Side-chain changes in a minibinder against a bacterial nuclear transport factor 2 family protein

The starting design was a 66-residue minibinder that laid a loop and two helices against a mostly helical face of its target, a bacterial nuclear transport factor 2 family protein. All structures and binding outcomes here were computed, not measured.

Target: MAESNVARVRSMYDAFARGDVASVLESLDPQIEWLEAENFIYAGGNPYIGRQAVLNGIFMRIGTEWDKFSATPEEIVDGGDTVIALGRYRGTYKATGARVDASFVHVMKFKDGKIARFEQHTDTAQFRDAIRSAAAPATAN

Starting binder: QLFSFGFNPAILTALSKLLSELEKRGDDDSFSEYFSEFSEQVKEGADSPEEVEEILEELIEELESQ

The two are predicted to dock like this:
Amino acid sequence: MAESNVARVRSMYDAFARGDVASVLESLDPQIEWLEAENFIYAGGNPYIGRQAVLNGIFMRIGTEWDKFSATPEEIVDGGDTVIALGRYRGTYKATGARVDASFVHVMKFKDGKIARFEQHTDTAQFRDAIRSAAAPATAN
Amino acid sequence: QLFSFGFNPAILTALSKLLSELEKRGDDDSFSEYFSEFSEQVKEGADSPEEVEEILEELIEELESQ
């Protein structure tokens, strides 16, 4: 039986939550186009093309720059070959101690059971503030 | 959970090397095979980041020997 794209997306987020980056990479098309939100802290490398670019440009930065970083889906919208997930990023930026708690939207376009295009949208101001903040925790409002 | 080691930079660096070797072969089936092997070995026997790195290094050596 073919797995649905929603099920593939749930599996991908489960792998991310347990830190299983190999499984996350396997869910991506080898030639994936990965786009960070405009003005996001990692947008300078857009577009990230291929698994290596995503690993080195995104996942490596998450691992080195953030404590307890998470991307937790709260709603997944089934658009067939386009799956949209709404959820929350949480984490602490190591260099400043600033915390983030920001909504995200991920748009994932599938080809042959793999994510061929990924784009994320979020509160980019919160992330940019986090990398500039003093060690005190960020507070909402 | 044991797999929370996955965002460890040393493990990610080793994973990047494995991925580079697999991409030289240009074969997604090989990626799936080595990914499955890696996941099984970690699940069955890795208790530390060093053991995860050793598993990755062994897989890389296997690829390089071909």
């Amino acid at each position: 039986m073919a797995e649905s794209n929603v099920a593939r997306v749930r599996s991908m987020y489960d792998a991310f939550a347990r830190g299983d980056v190999a499984s996350v990479l396997e869910s991506l098309d080898p030639q994936i186009e990965w786009l960070e939100a405009e003005n996001f802290i990692y947008a300078g490398g857009n577009p990230y093309i291929g698994r290596q670019a995503v690993l080195n440009g995104i996942f490596m930065r998450i691992g080195t720059e953030w404590d307890k970083f998470s991307a937790t889906p709260e709603e997944i919208v089934d658009g067939g070959d386009t799956v949209i997930a709404l959820g929350r990023y949480r984490g602490t930026y190591k260099a400043t101690g600033a915390r983030v708690d920001a909504s995200f939207v991920h748009v994932m376009k599938f080809k042959d059971g793999k994510i061929a295009r990924f784009e994320q949208h979020t509160d980019t101001a919160q992330f940019r503030d986090a990398i500039r903040s003093a060690a005190a925790p960020a507070t909402a409002n | 959970q044991l797999f929370s080691f996955g965002f460890n930079p040393a493990i990610l660096t080793a994973l990047s090397k494995l991925l580079s070797e697999l991409e030289k072969r240009g074969d997604d089936d090989s990626f799936s095979e080595y990914f499955s092997e890696f996941s099984e070995q970690v699940k069955e026997g890795a208790d530390s980041p060093e053991e995860v790195e050793e598993i990755l290094e062994e897989l890389i050596e296997e690829l390089e020997s071909q």

In the binder's loop, Phe3 touched target Arg18, and Phe7 sat near target Phe16. On the first helix, Leu12 and Leu15 covered a nonpolar patch around target Val21, and Ser16 hydrogen-bonded to target Gln52. The second helix faced target Ala22, Glu26 and Arg51. Each binder mutant was built on and compared with the best design so far, called the reference.

The first mutant was Gln1Phe + Leu12Met. Gln1 had no lasting contact, while Leu12 touched target Val21, Leu55 and Met60. The mutant was predicted to bind about as well as the reference and was not kept. Met12 held those contacts and added target Phe59, suggesting that either nonpolar chain fitted. Binder Asp28 lost its salt bridge to target Arg51.

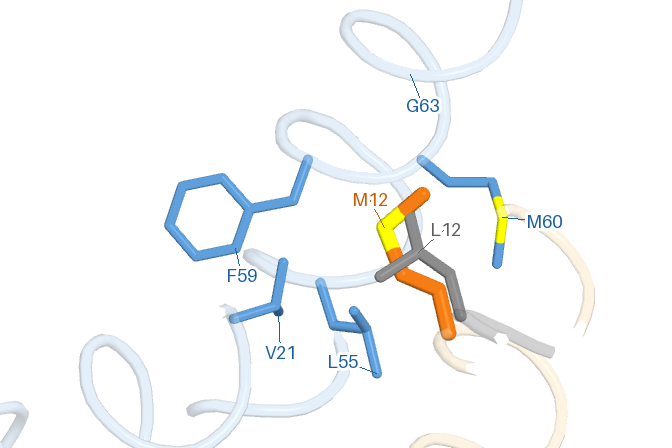
Leu12Met near target Val21, Leu55, Phe59 and Met60, with the old side chain gray, the new orange and the target blue. Dashes in these pictures mark polar contacts in a single prediction; the description keeps to bonds found in a majority of the models.

In Phe7Val + Glu23Leu, the old ring had rested against target Phe16, Gly19, Val21 and Gly63, and Glu23 had grazed target Arg51 and Gln52. In the model, this mutant performed far worse than the reference. It could not be placed reliably; valine was perhaps too small to replace the ring.

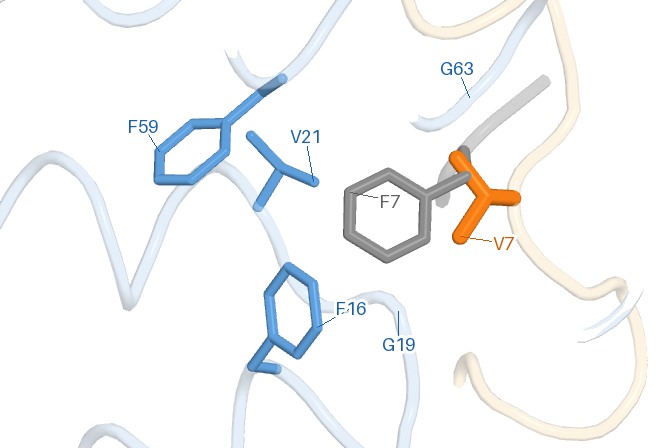
Phe7Val near target Phe16, Gly19, Val21 and Gly63.

Phe7Tyr + Leu19Gln altered the same ring and a leucine lying against target Arg51 and Gln52. The pair likely disfavored complex formation strongly. No dependable pose emerged. Both changes added polar groups, which may have been costly to bury.

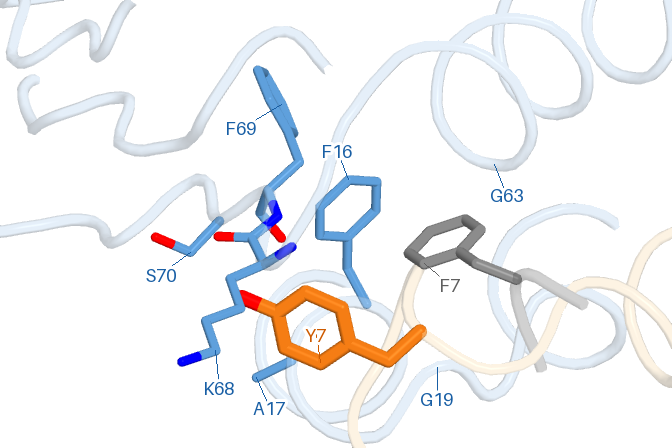
Phe7Tyr laid onto the earlier pose, near target Phe16, Gly19 and Gly63.

Ser4Trp + Ser16Met replaced serines that respectively brushed target Arg18 and hydrogen-bonded to target Gln52. The predicted interaction was weakened. Trp4 made a backbone hydrogen bond with target Arg18, and Met16 touched target Leu55 and Asn56, apparently too little to offset losing the Gln52 bonds and binder Asp28's salt bridge.

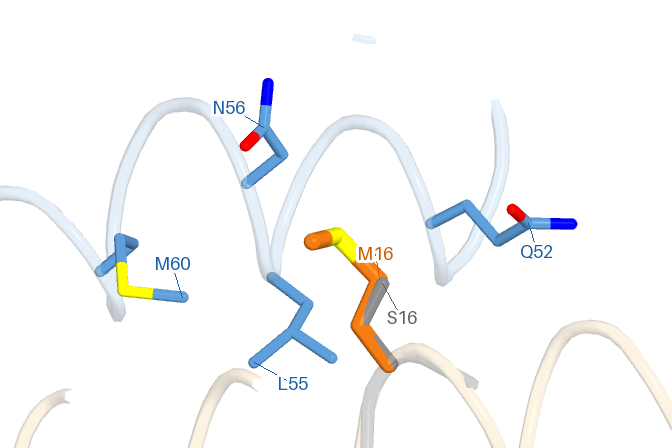
Ser16Met near target Gln52, Leu55 and Asn56.

Leu12Asn + Asp28Ala changed the leucine on the nonpolar patch and the acid paired with target Arg51. In short, binding was likely far worse. The pose was uncertain, but an amide plausibly suited that patch poorly, and alanine cannot form a salt bridge.

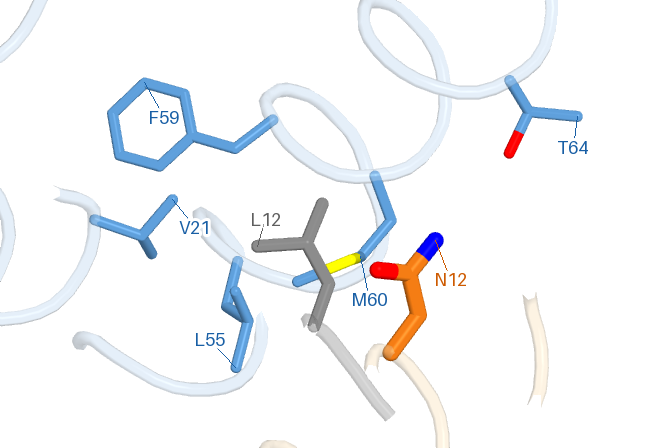
Leu12Asn near target Val21, Leu55 and Met60.

Phe3Glu + Phe31Leu replaced one ring on target Arg18 and another on target Leu25, Glu26 and Arg51. Predicted binding improved, and this became the reference. Glu3 had no stable contact, while Leu31 retained target Glu26 and Arg51. These reduced contacts did not explain the gain.

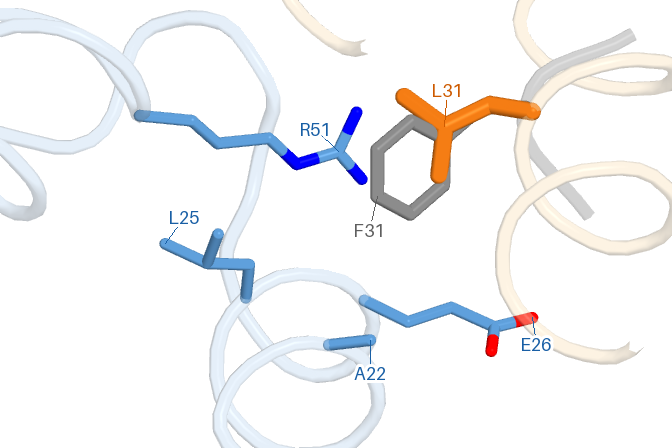
Phe31Leu near target Leu25, Glu26 and Arg51.

In Leu15Phe + Leu31Phe, Leu15 had touched target Val21, Ala22 and Leu25, and Leu31 target Glu26 and Arg51. The mutant was a far weaker predicted binder than the reference. Phe31 regained target Leu25, but Phe15 kept only target Val21, and binder Asp28's salt bridge disappeared. A ring at 15 may have been too bulky.

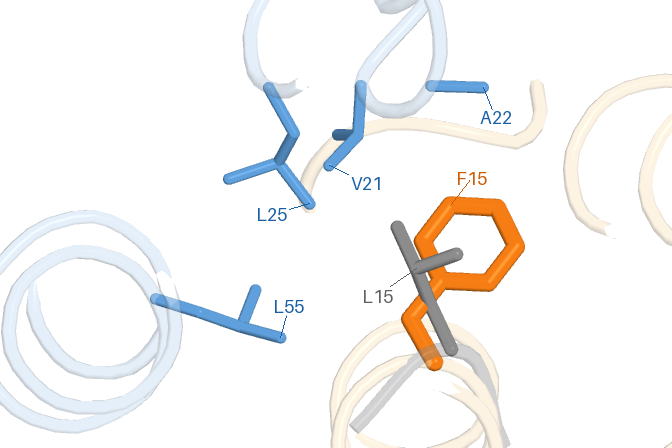
Leu15Phe near target Val21, Ala22 and Leu25.

Gly6Ser + Leu31Phe paired the same reversion with a change at a glycine skimming target Gly19. It performed worse than the reference in the model. Ser6 settled against target Gly19, while Phe31 touched only target Arg51. The milder loss hinted that Leu15Phe had contributed to the previous one.

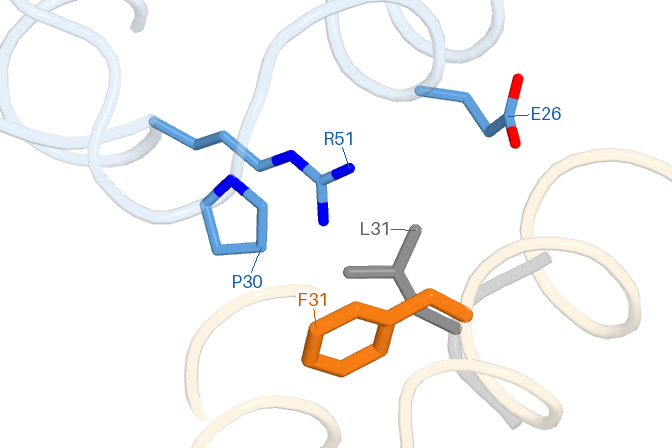
Leu31Phe near target Glu26, Pro30 and Arg51.

Leu15Phe + Leu31Tyr again replaced the leucines facing target Val21 and Glu26. These changes likely disfavored the complex heavily. Phe15 lost target Leu25, Tyr31 touched only target Arg51, and binder Asp28's salt bridge broke, again suggesting that the rings fitted poorly.

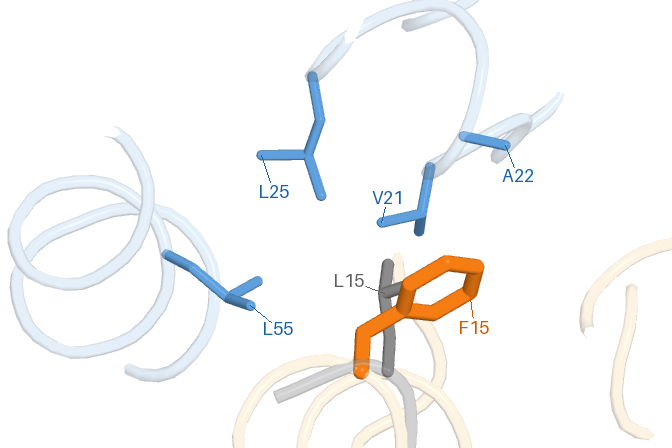
Leu15Phe near target Val21, Ala22, Leu25 and Leu55.

Leu19Phe + Leu31Tyr changed both leucines touching target Arg51. The modelled interaction was greatly weakened. Phe19 added target Leu55, but binder Leu12 lost it, Ser16 lost its backbone bond to target Gln52, and Tyr31 made little contact. The larger residues may have displaced the first helix.

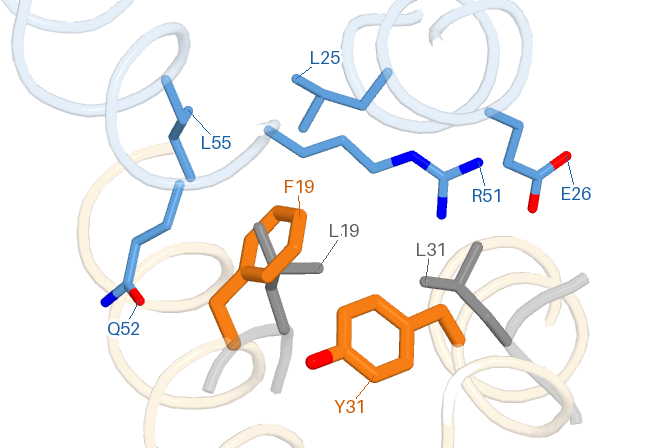
Leu19Phe + Leu31Tyr near target Glu26, Arg51, Gln52 and Leu55.

Leu19Val + Leu31Gly shrank those same neighbors of target Arg51. The upshot was likely worse binding. Val19 kept leucine's partners, but Gly31 had none and binder Asp28's salt bridge was lost. Position 31 seemed to need some side chain.

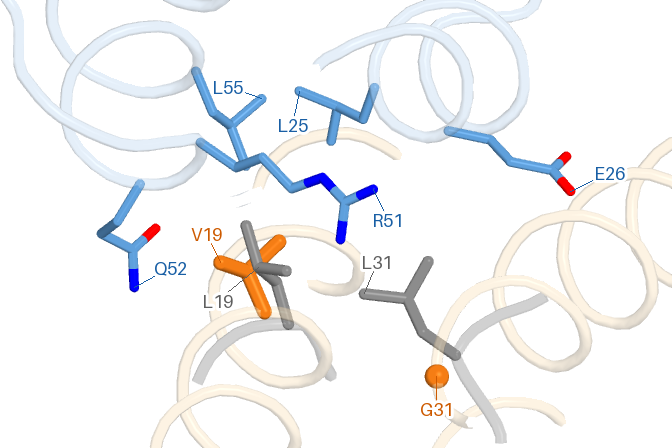
Leu19Val + Leu31Gly near target Glu26, Arg51 and Gln52.

In Leu2Phe + Phe7Trp, Leu2 had no regular partner, and Phe7 by now lay among target Phe16, Gly19, Val21, Phe59, Ile62 and Gly63. Computed binding improved, and both changes were carried forward. Trp7 kept those contacts and hydrogen-bonded to the backbone of target Phe16, presumably through its indole NH. Phe2 stayed free, making Trp7 the plausible but unproven cause.

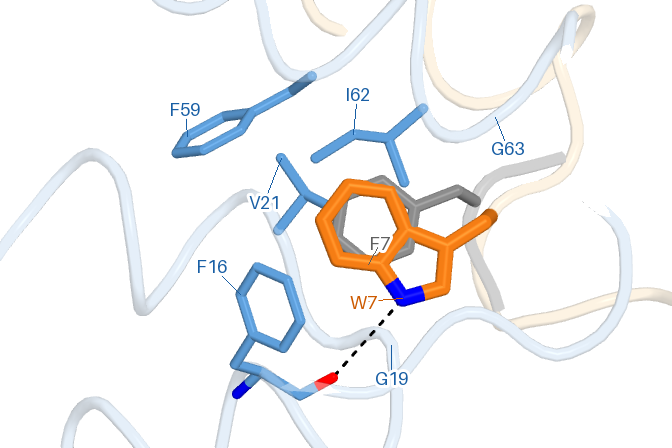
Phe7Trp near target Phe16, Val21, Phe59 and Ile62.

Trp7Phe + Glu21Ala + Ser30Leu reverted the residue bonded to target Phe16 and changed two without lasting contacts. It was predicted to be about as effective a binder as the reference, which stayed. Phe7 kept the packing without the bond, Ala21 and Leu30 remained free, and Leu12 regained target Leu55. The bond appeared dispensable here.

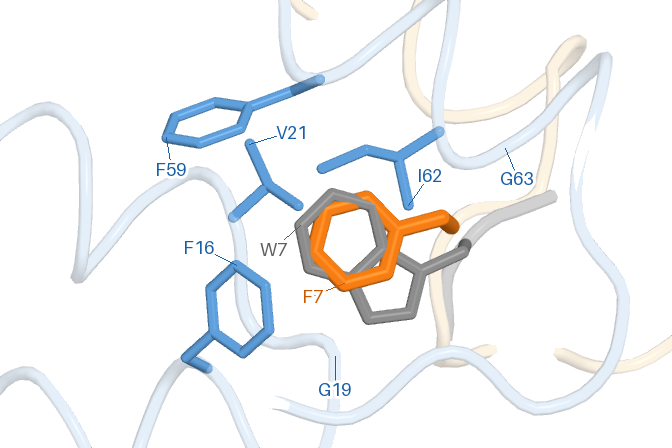
Trp7Phe near target Phe16, Val21, Phe59 and Ile62.

In Thr13Lys + Asp28Glu + Ser39Arg, Thr13 had grazed target Met60, Asp28 had paired with target Arg51, and Ser39 had hydrogen-bonded to target Asp20. The mutant outperformed the reference in the model and replaced it. Lys13 remained peripheral, while Glu28 bridged target Arg51 and Lys114. Arg39 touched target Asp20, hydrogen-bonded to target Ser23 and formed a salt bridge with target Glu26. Binder Phe2 and Glu3 also engaged. Longer charged side chains probably reached more partners, though no change was tested alone.

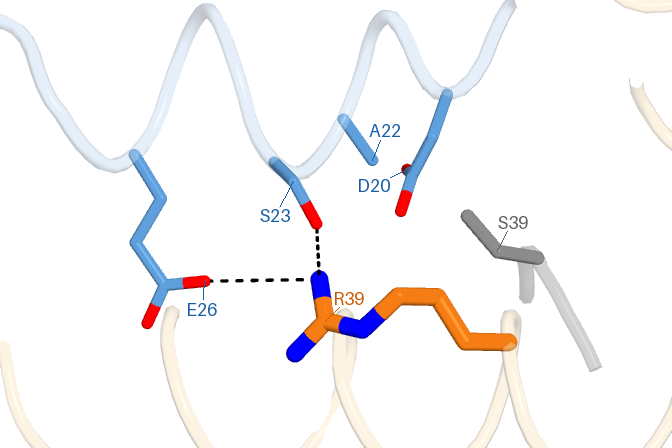
Ser39Arg near target Asp20, Ser23 and Glu26.

Glu3Tyr + Phe38Trp changed a residue backbone-bonded to target Arg18 and a ring on target Ala22. Together they likely disfavored complex formation sharply. Neither new residue held a contact, binder Phe2 let go, and Trp7 lost its hydrogen bond, suggesting that the loop had shifted.

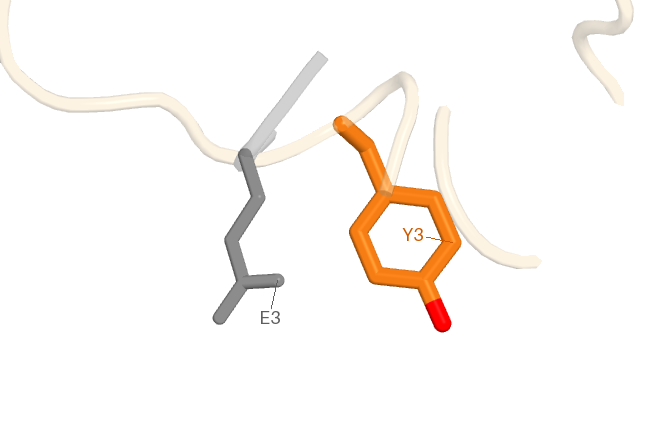
Glu3Tyr, with the old binder laid onto the new pose and no target residue near enough to draw.

Ser20Glu + Ser32Lys replaced one serine brushing target Gln52 and another hydrogen-bonded to target Glu26. The predicted interaction was roughly preserved, and the reference stood. Glu20 stayed marginal, and Lys32 lay against target Glu26, perhaps compensating for the lost bond.

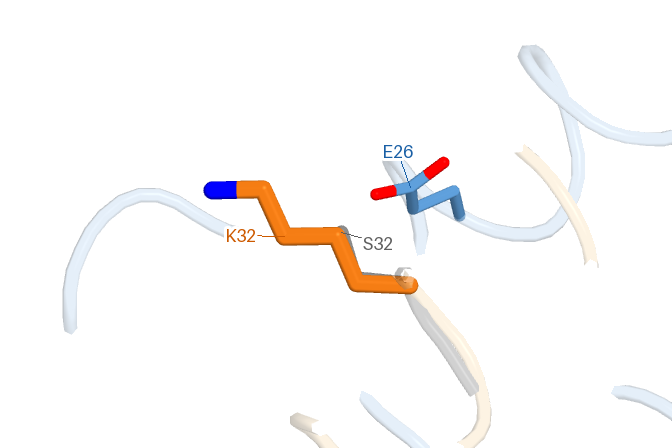
Ser32Lys near target Glu26.

In Ser16Ala + Ser32Thr, Ser16 had hydrogen-bonded to target Gln52 and Asn56, and Ser32 to target Glu26. In brief, binding was likely unchanged, and neither was kept. Thr32 maintained its bond. Ala16 retained the backbone bond to target Gln52 and contact with target Leu55, so small size seemed to matter more than the hydroxyl.

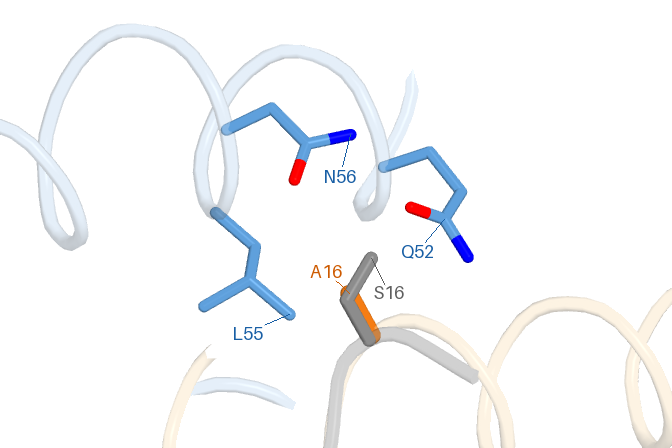
Ser16Ala near target Gln52, Leu55 and Asn56.

Phe2Tyr + Leu31His changed a ring on target Gly19 and Asp20 and the leucine on target Glu26. Predicted binding was severely impaired. Tyr2 disengaged, His31 only grazed target Arg51, and Glu3 lost target Arg18. Added polarity at either position may have unsettled the packing.

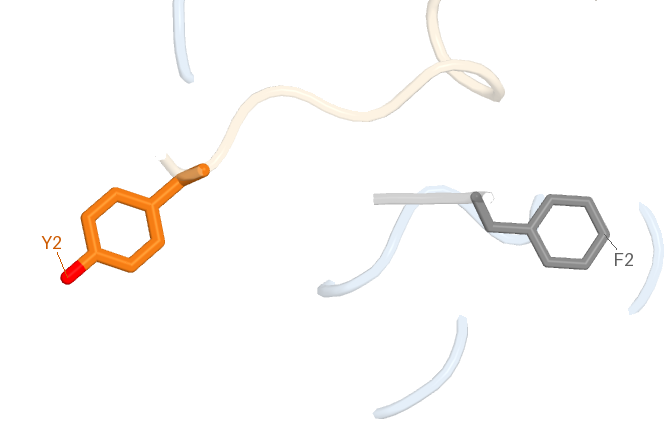
Phe2Tyr, with the old binder laid onto the new pose and no target residue near enough to draw.

The best design carried Leu2Phe + Phe3Glu + Phe7Trp + Thr13Lys + Asp28Glu + Phe31Leu + Ser39Arg. It was predicted to bind far better than the start, with a confidently modelled interface.

Final binder: QFESFGWNPAILKALSKLLSELEKRGDEDSLSEYFSEFREQVKEGADSPEEVEEILEELIEELESQ

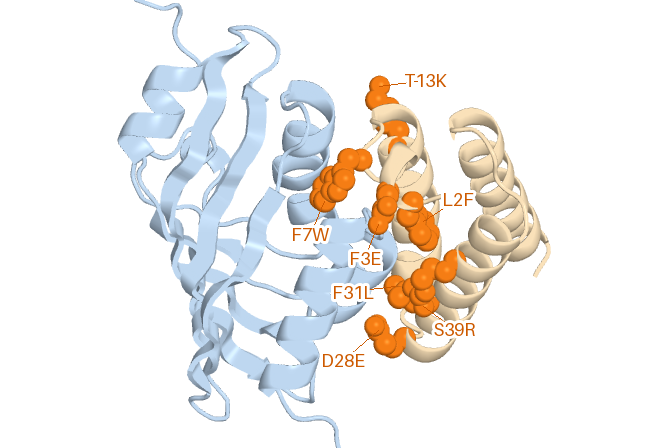
The final complex, with the target pale blue, the binder pale orange and the changed side chains as orange spheres.

Since changes always came in groups, single-position preferences remained inferences. The predictions favored a nonpolar center: Trp or Phe at binder position 7 beside target Phe16, Leu or Met at 12, and Leu at 15 over target Val21. They also favored a small residue at 16, leucines at 19 and 31, and Phe2 and Glu3 holding the loop along target Arg18 to Asp20. At the rim they preferred long complementary charges, Glu28 toward target Arg51 and Lys114 and Arg39 toward target Glu26, while 32 tolerated Ser, Thr or Lys. They disfavored mutants with Val or Tyr at 7, polar residues at 12 or 19, rings at 15, 19 or 31, Gly at 31, or larger rings at 2 or 38.